Q: The target is a bacterial SCP orthologue domain-containing protein from Actinomycetaceae, possibly just one domain of it, and the binder is a nanobody.

Target sequence: MPGTIESHQAMPLLARAAAGETLEADQARTAARFALRELAQRHPGRSVEVRVPFAGAVQILPGPSHRRGTPPNVVEMAIGVFVDLCVGRSTWDEAVAAGEVSASGVRASLSGLVPLYGDAILARWR

Starting nanobody: QVQLVESGGGSVQAGGSLRLSCAASGSISSILLVGWYRQAPGKQRELVAAITNEGSTYYADFVKGRFTISRDNAKNTVYLQMNSLKPEDTAVYYCKARDPYDSDTLHRDIYWGQGTQVTVSS

A model of the two together, with the target as the first chain:
């Protein structure tokens, strides 16, 4: 996704968040929405739903999906929690230990899937 | 702002024990989570153990049963008791503290200590 209009808007915001800057609410939603799409693009599938209220939701990971319109595995967290995971300010285990994520189902985990952006990538957008 | 200072590192033979301390310059009673991380040469920093302001604890699989994290809010200090140390525990150990996520400002502060060296000889 580098070089798209969306990446030119979102990646600077993610880099600022990684540096510890407070984003305005609409900027945080833009960054989170872009990162949600990136997560789904890297890990395509319909077995786990990742929900970030006010930013959106995506389906990820291969495996069986629920045909009644609800997936059996759901992960939910606030925008700031998700952005921190994506840029490496927090780890999955840390967020779970702090009670900052809601995970329902045996496969409802982002372990090994975050961060999406390492220091080298984020540095290009600072 | 909170400043963190680690102490208690040193050299020990395999099977020995060390107690790490993370002293904070400000109150830690409101800090959501304090964690110990370690970084061995050429490796990425990894979470070892964490404790919340409510006293809930987390331990990484590799340290299960050997380490104990605790906090003393009166002294603004978090401890890591490390028993049955192995050569693979050799690393710089860092203390990390972070505030609760503030949904109104979409922000949290994160603080790191300078680190303390732990060396375990075989």
């Amino acid at each position: 996704m580098p070089g798209t209009i969306e990446s030119h808007q979102a990646m600077p915001l993610l880099a600022r968040a990684a540096a510890g800057e407070t984003l305005e609410a609409d900027q945080a939603r833009t960054a989170a929405r872009f990162a949600l799409r990136e997560l789904a693009q890297r890990h395509p599938g319909r077995s786990v739903e990742v929900r970030v209220p006010f930013a959106g939701a995506v389906q990820i990971l291969p495996g069986p999906s629920h045909r009644r319109g609800t997936p059996p595995n759901v992960v939910e967290m606030a925008i700031g929690v998700f952005v921190d995971l994506c840029v490496g300010r927090s780890t999955w285990d840390e967020a779970v230990a702090a009670g900052e994520v809601s995970a329902s189902g045996v496969r409802a985990s982002l372990s090994g899937l975050v961060p999406l952006y390492g220091d080298a990538i984020l540095a290009r957008w600072r | 702002q909170v400043q963190l200072v680690e102490s208690g590192g040193g050299s020990v033979q395999a099977g020995g024990s060390l107690r790490l301390s993370c002293a904070a310059s400000g109150s830690i009673s409101s800090i959501l989570l304090v964690g110990w991380y370690r970084q061995a040469p050429g490796k990425q920093r990894e979470l070892v153990a964490a404790i919340t302001n409510e006293g809930s604890t987390y331990y990484a699989d590799f340290v299960k049963g050997r380490f104990t994290i605790s906090r003393d809010n009166a002294k603004n200090t978090v401890y890591l008791q490390m028993n049955s140390l192995k050569p693979e525990d050799t690393a710089v150990y860092y203390c990390k503290a972070r505030d609760p996520y503030d949904s109104d400002t979409l922000h949290r502060d994160i603080y790191w200590g300078q680190g303390t060296q732990v060396t375990v000889s075989s």

Where is the site?

A: It spans helices and loops, including target residues T22, A78, G80, D84, R89, E94, A97 and E100. Numbering runs sequentially along each chain, without an antibody scheme. All structures and binding effects here are computed, not measured, and may be mistaken.

Q: Call the best design so far the template. Does Y101R undermine what it already does well?

A: Yes, predicted binding falls sharply. The binder's Y101, in CDR3, rests against target A78 and G80 and hydrogen-bonds to the G80 backbone. With arginine, no reliable complex emerges. A flexible, charged chain is probably a poor substitute for a ring on these small residues.

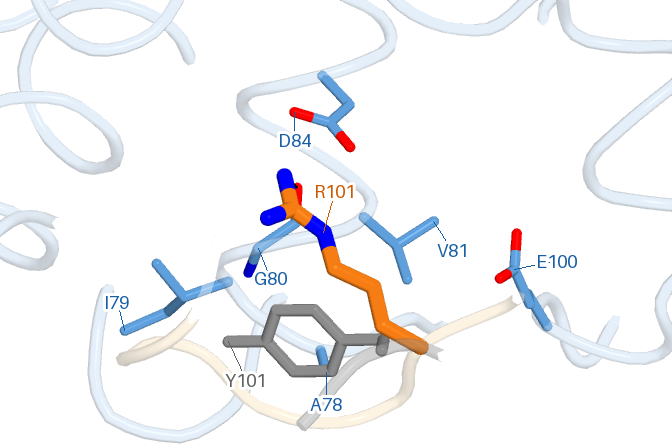
Y101R near target A78, G80 and V81, with the old side chain gray, the new one orange and target residues blue. Throughout, dashed lines are the polar contacts of just the one model drawn; only those that persist from model to model count as bonds in the text.

Q: Would R98Q leave the nanobody binding any differently?

A: Yes, more strongly in the prediction. In CDR3, R98 forms salt bridges with target E94 and E100, and packs against E94 and bonds to its backbone. Glutamine instead hydrogen-bonds to target S90, while binder L33 loses touch with A98, and binder Y58 with A97. A smaller, neutral group may fit better despite those losses. This mutant becomes the template.

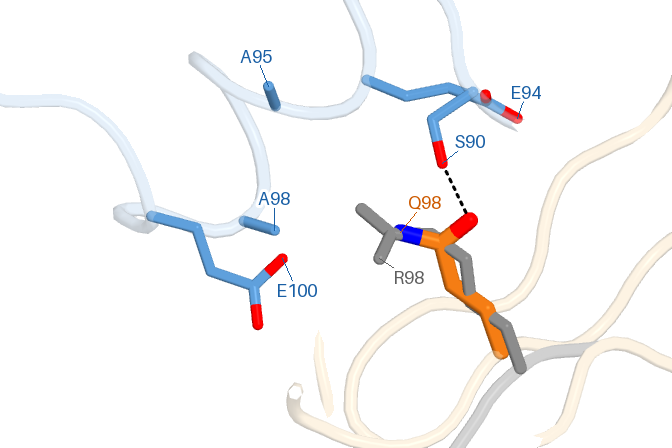
R98Q beside target S90, E94 and E100.

Q: Does L32Y/Y101E reduce affinity?

A: Yes, computed affinity plunges, with no dependable pose. In the template, CDR1's L32 lies against target A98 and E100, and Y101 covers A78, G80 and V81. Glutamate may suit that nonpolar patch badly, but the bulkier residue at 32 could also contribute.

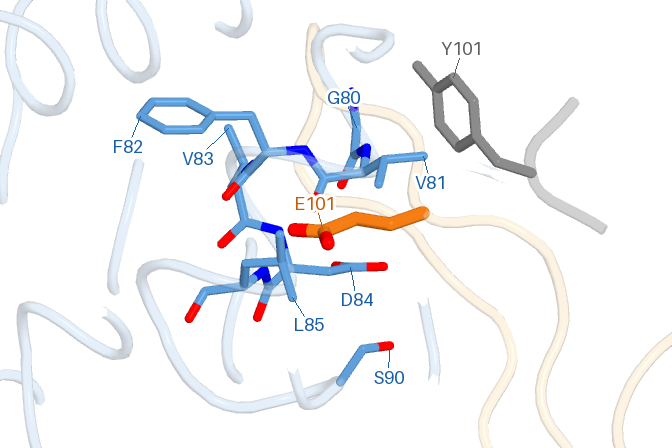
Y101E laid onto the earlier design's pose, near target G80, V81 and D84.

Q: Judge the H107T mutant: does binding drop?

A: Yes, it is predicted to drop steeply. The binder's H107, in CDR3, hydrogen-bonds to target T22, and the mutant has no convincing docked position. Threonine can hydrogen-bond too, but may be too short here.

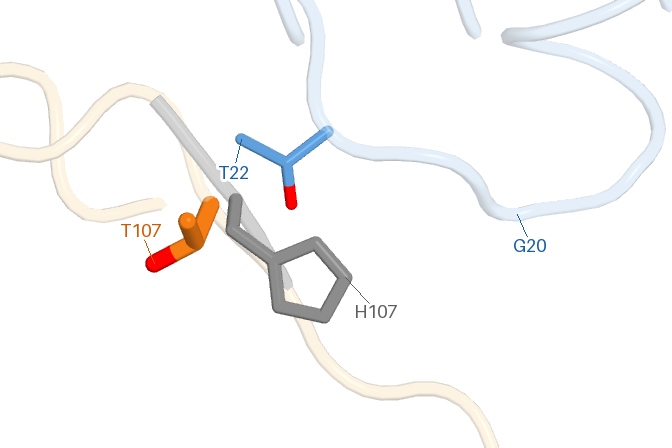
H107T near target G20 and T22.

Q: True or false: T105D/L106M strengthens binding.

A: False; modelled binding is much weaker. In CDR3, T105 only grazes target T22, while L106 sits against A25. The mutant's placement is uncertain, and the added charge cannot be separated from the swap of branched leucine for flexible methionine.

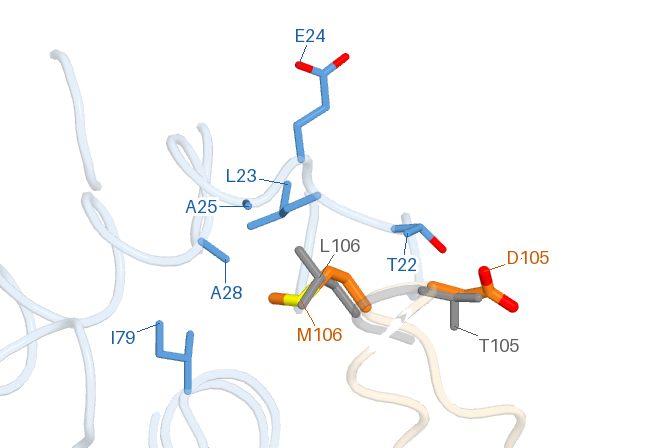
T105D/L106M near target T22, E24 and A25.

Q: I need a binder at least as good as the template. Does L32I/L33F clear that bar?

A: No, it is expected to fall far short. Isoleucine gives up L32's contact with target A98 and E100. Phenylalanine lies on A97 and A98, whereas L33 lies on E94. Binder Y58 regains A97, but Q98 loses its bond to S90. The ring may shift the fit, though neither change is isolated.

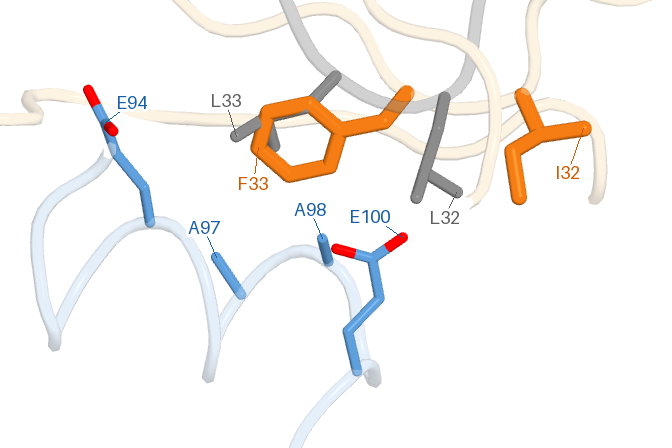
L32I/L33F beside target E94, A97, A98 and E100.

Q: Does I110E undermine the template's hold?

A: Yes, severely, according to the prediction. The binder's I110, in CDR3, packs against target R89. Glutamate might seem a natural partner for arginine, yet no trustworthy pose results. This contact probably relies on nonpolar packing against arginine's long side chain.

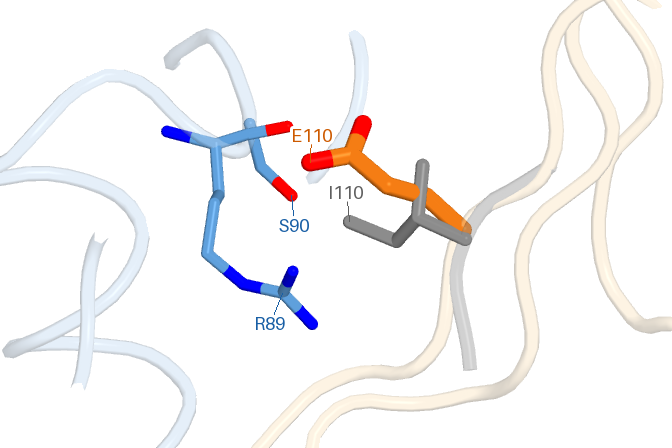
I110E laid onto the earlier design's pose, near target R89 and S90.

Q: Would L32N/T52V bind any differently?

A: Yes, it is predicted to bind more strongly. Asparagine only brushes target A98 and E100, where L32 packs. In CDR2, valine settles onto A97, which T52 scarcely reaches. Replacing a hydroxyl with a methyl plausibly suits alanine, though either change could supply the gain. Both enter the template.

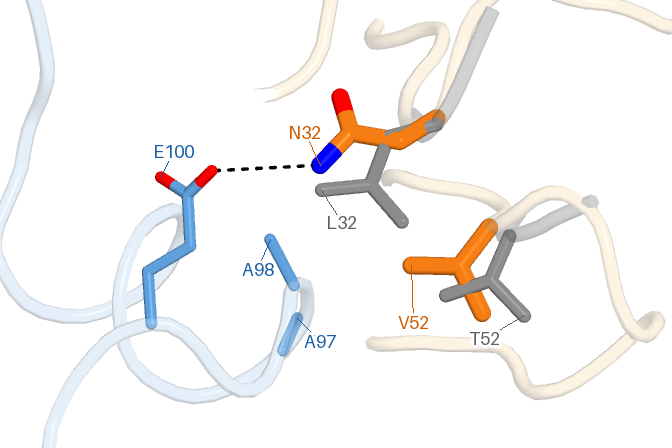
L32N/T52V beside target A97, A98 and E100.

Q: Does Y58T/S103E reduce affinity?

A: No, computed affinity rises. In CDR2, Y58 packs against and hydrogen-bonds to target D93; threonine loses the bond but touches both D93 and A97. In CDR3, glutamate lies against A78, which S103 hardly meets. The extra packing may help, without showing which change matters more. Both are kept.

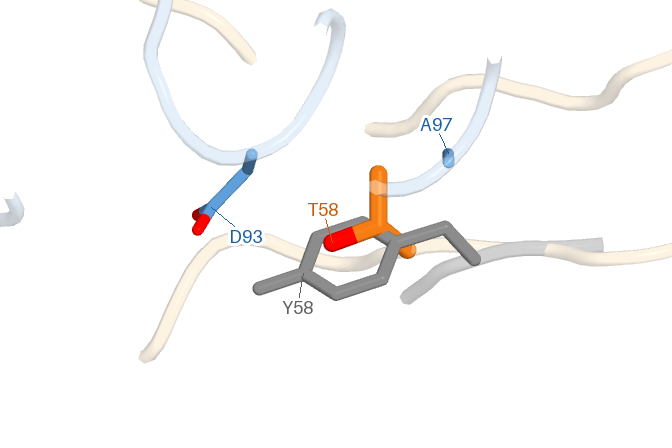
Y58T beside target D93 and A97.

Q: Judge L33H/H107N: does binding drop?

A: Yes, heavily in the model, leaving no credible pose. The changes replace the leucine lying on target E94 and the histidine bonded to T22. Asparagine, like threonine, may lack histidine's reach, but this pair cannot establish that.

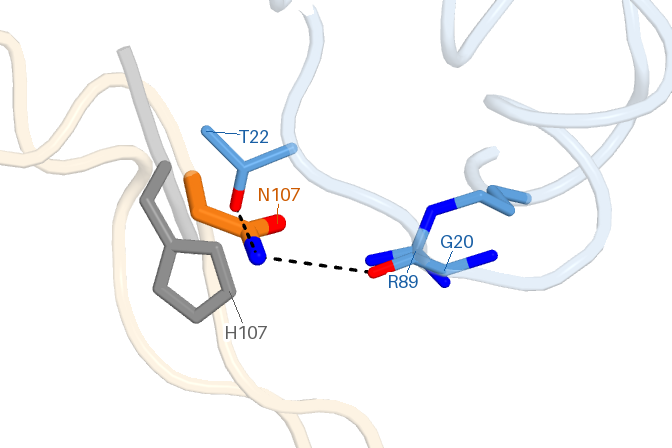
H107N near target G20, T22 and R89.

Q: True or false: L33Q strengthens binding.

A: False; predicted binding weakens. Glutamine keeps leucine's packing on target E94 and adds a hydrogen bond to its backbone. That bond may not repay the cost of taking a polar amide out of water.

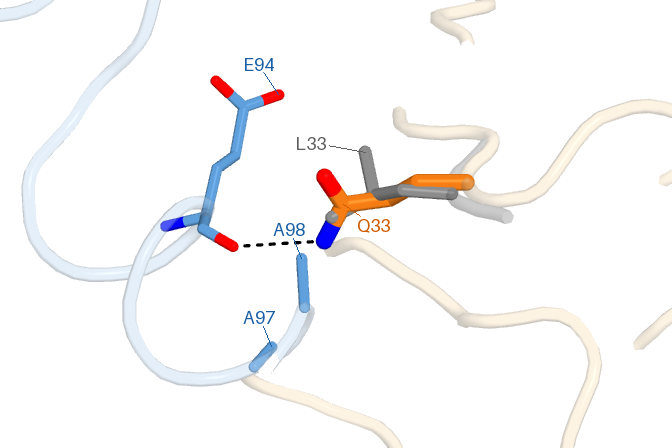
L33Q beside target E94, A97 and A98.

Q: Does L33H alone at least match the template?

A: No, its computed binding falls well short. Histidine touches target E94 just as leucine does, so the contacts do not explain the loss. With the glutamine and phenylalanine mutants, it suggests a preference for an aliphatic side chain. This change could also be enough to account for the L33H/H107N result.

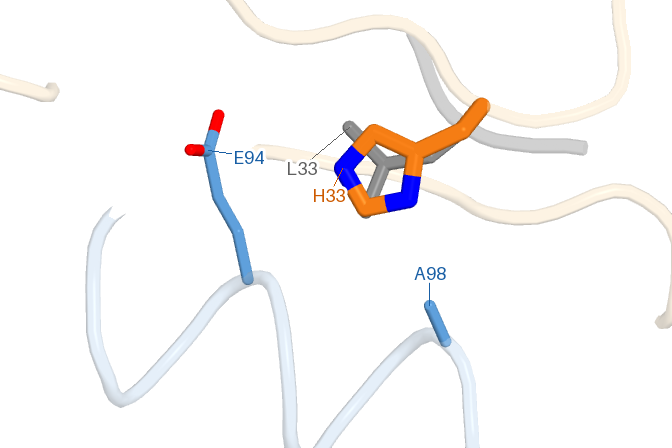
L33H beside target E94 and A98.

Q: Does Y101R undermine the present template?

A: Yes, predicted binding again falls drastically. Tyrosine covers target A78, G80 and V81, with hydrogen bonds to the G80 backbone and, through its own backbone, to E100. Arginine leaves the pose unresolved, so the intervening changes do not seem to make it acceptable.

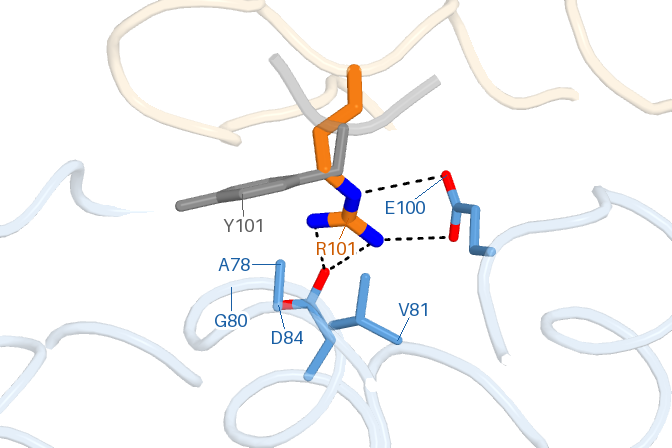
Y101R near target A78, G80, V81, D84 and E100.

Q: Would R108G bind any differently?

A: Yes, far more weakly by prediction, with no settled pose. In CDR3, R108 forms salt bridges with target D84 and E100, and its backbone bonds to R89. Glycine removes the charge pairing and may also loosen the loop.

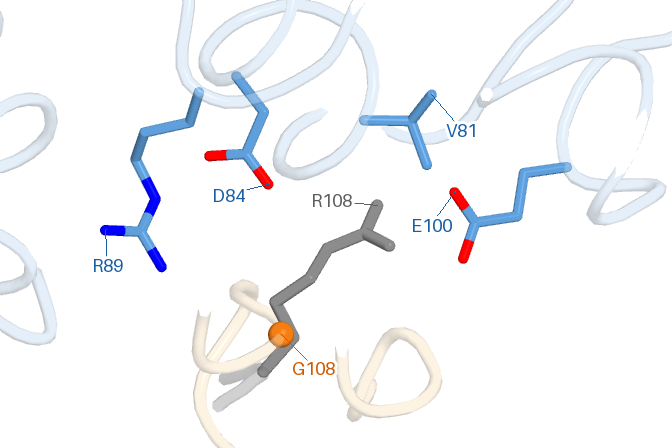
R108G near target D84, R89 and E100.

Q: Does Y101L reduce affinity?

A: Yes, modelled affinity decreases, though less than with arginine. Leucine keeps contact with target G80, but loses A78, V81 and tyrosine's hydrogen bonds. Elsewhere in the binder, E103 leaves A78, L106 moves from A25 to I79, H107 bonds to the G20 backbone, and Q98 recovers its lapsed bond to S90. A nonpolar chain appears to replace the ring only partly.

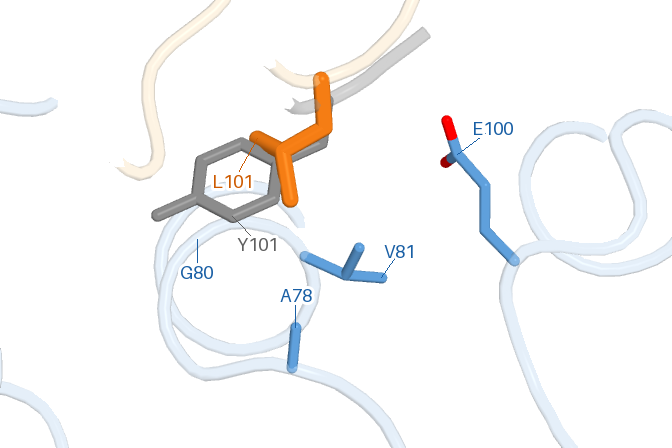
Y101L beside target A78, G80, V81 and E100.

Q: Judge D99E: does binding drop?

A: No, it is predicted to climb. Both aspartate and glutamate at this CDR3 position merely skim target E100, but binder Q98 regains its hydrogen bond to S90. The benefit may be indirect, through loop shape. The change is kept.

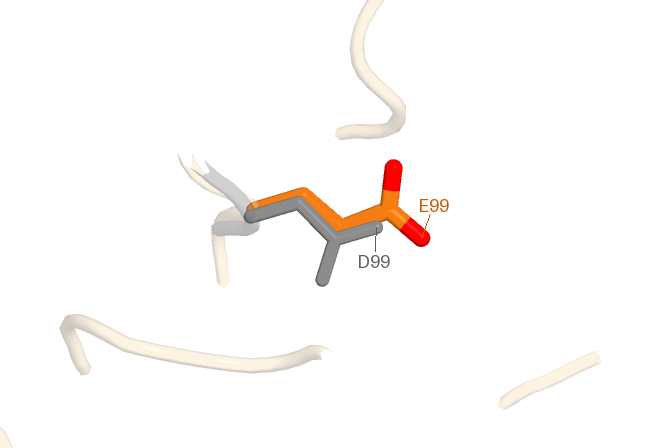
D99E, with no target residue close enough to be drawn.

Q: Which design is best overall?

A: The one carrying L32N/T52V/Y58T/R98Q/D99E/S103E. It is predicted to bind much better than the starting nanobody, with a confidently modelled interface.

Final sequence: QVQLVESGGGSVQAGGSLRLSCAASGSISSINLVGWYRQAPGKQRELVAAIVNEGSTTYADFVKGRFTISRDNAKNTVYLQMNSLKPEDTAVYYCKAQEPYDEDTLHRDIYWGQGTQVTVSS

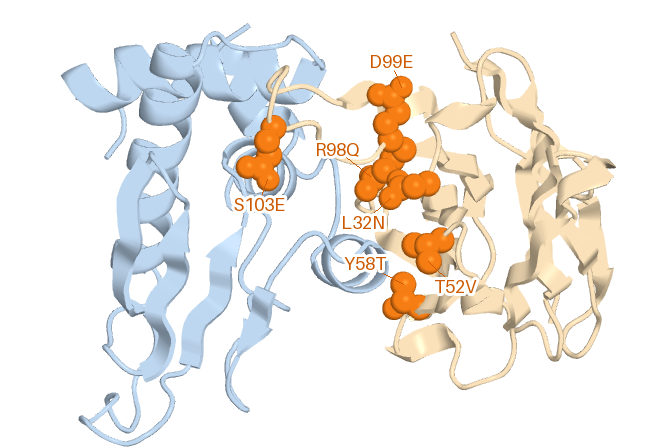
The final complex, with the target pale blue, the binder pale orange and side chains that differ from the start as orange spheres.

Q: What does this target want from a binder?

A: In CDR3, the predictions favor tyrosine at 101 over target A78, G80 and V81, histidine at 107 for T22, arginine at 108 for D84 and E100, and nonpolar isoleucine at 110 against R89. They also favor neutral glutamine at 98 near S90 and glutamate at 99.

Target E94 is met by the binder's L33, K96 and framework Y37 and L47; of these, only L33 is varied, and leucine fares best. Compact V52 and T58 against target A97 accompany gains, as do binder N32 and E103, but only in paired changes.

The predictions disfavor charge at 101 or 110, rings or polar groups at 33, and shorter side chains at 107 or 108. An added hydrogen bond or a tempting charge pair does not by itself improve predicted binding.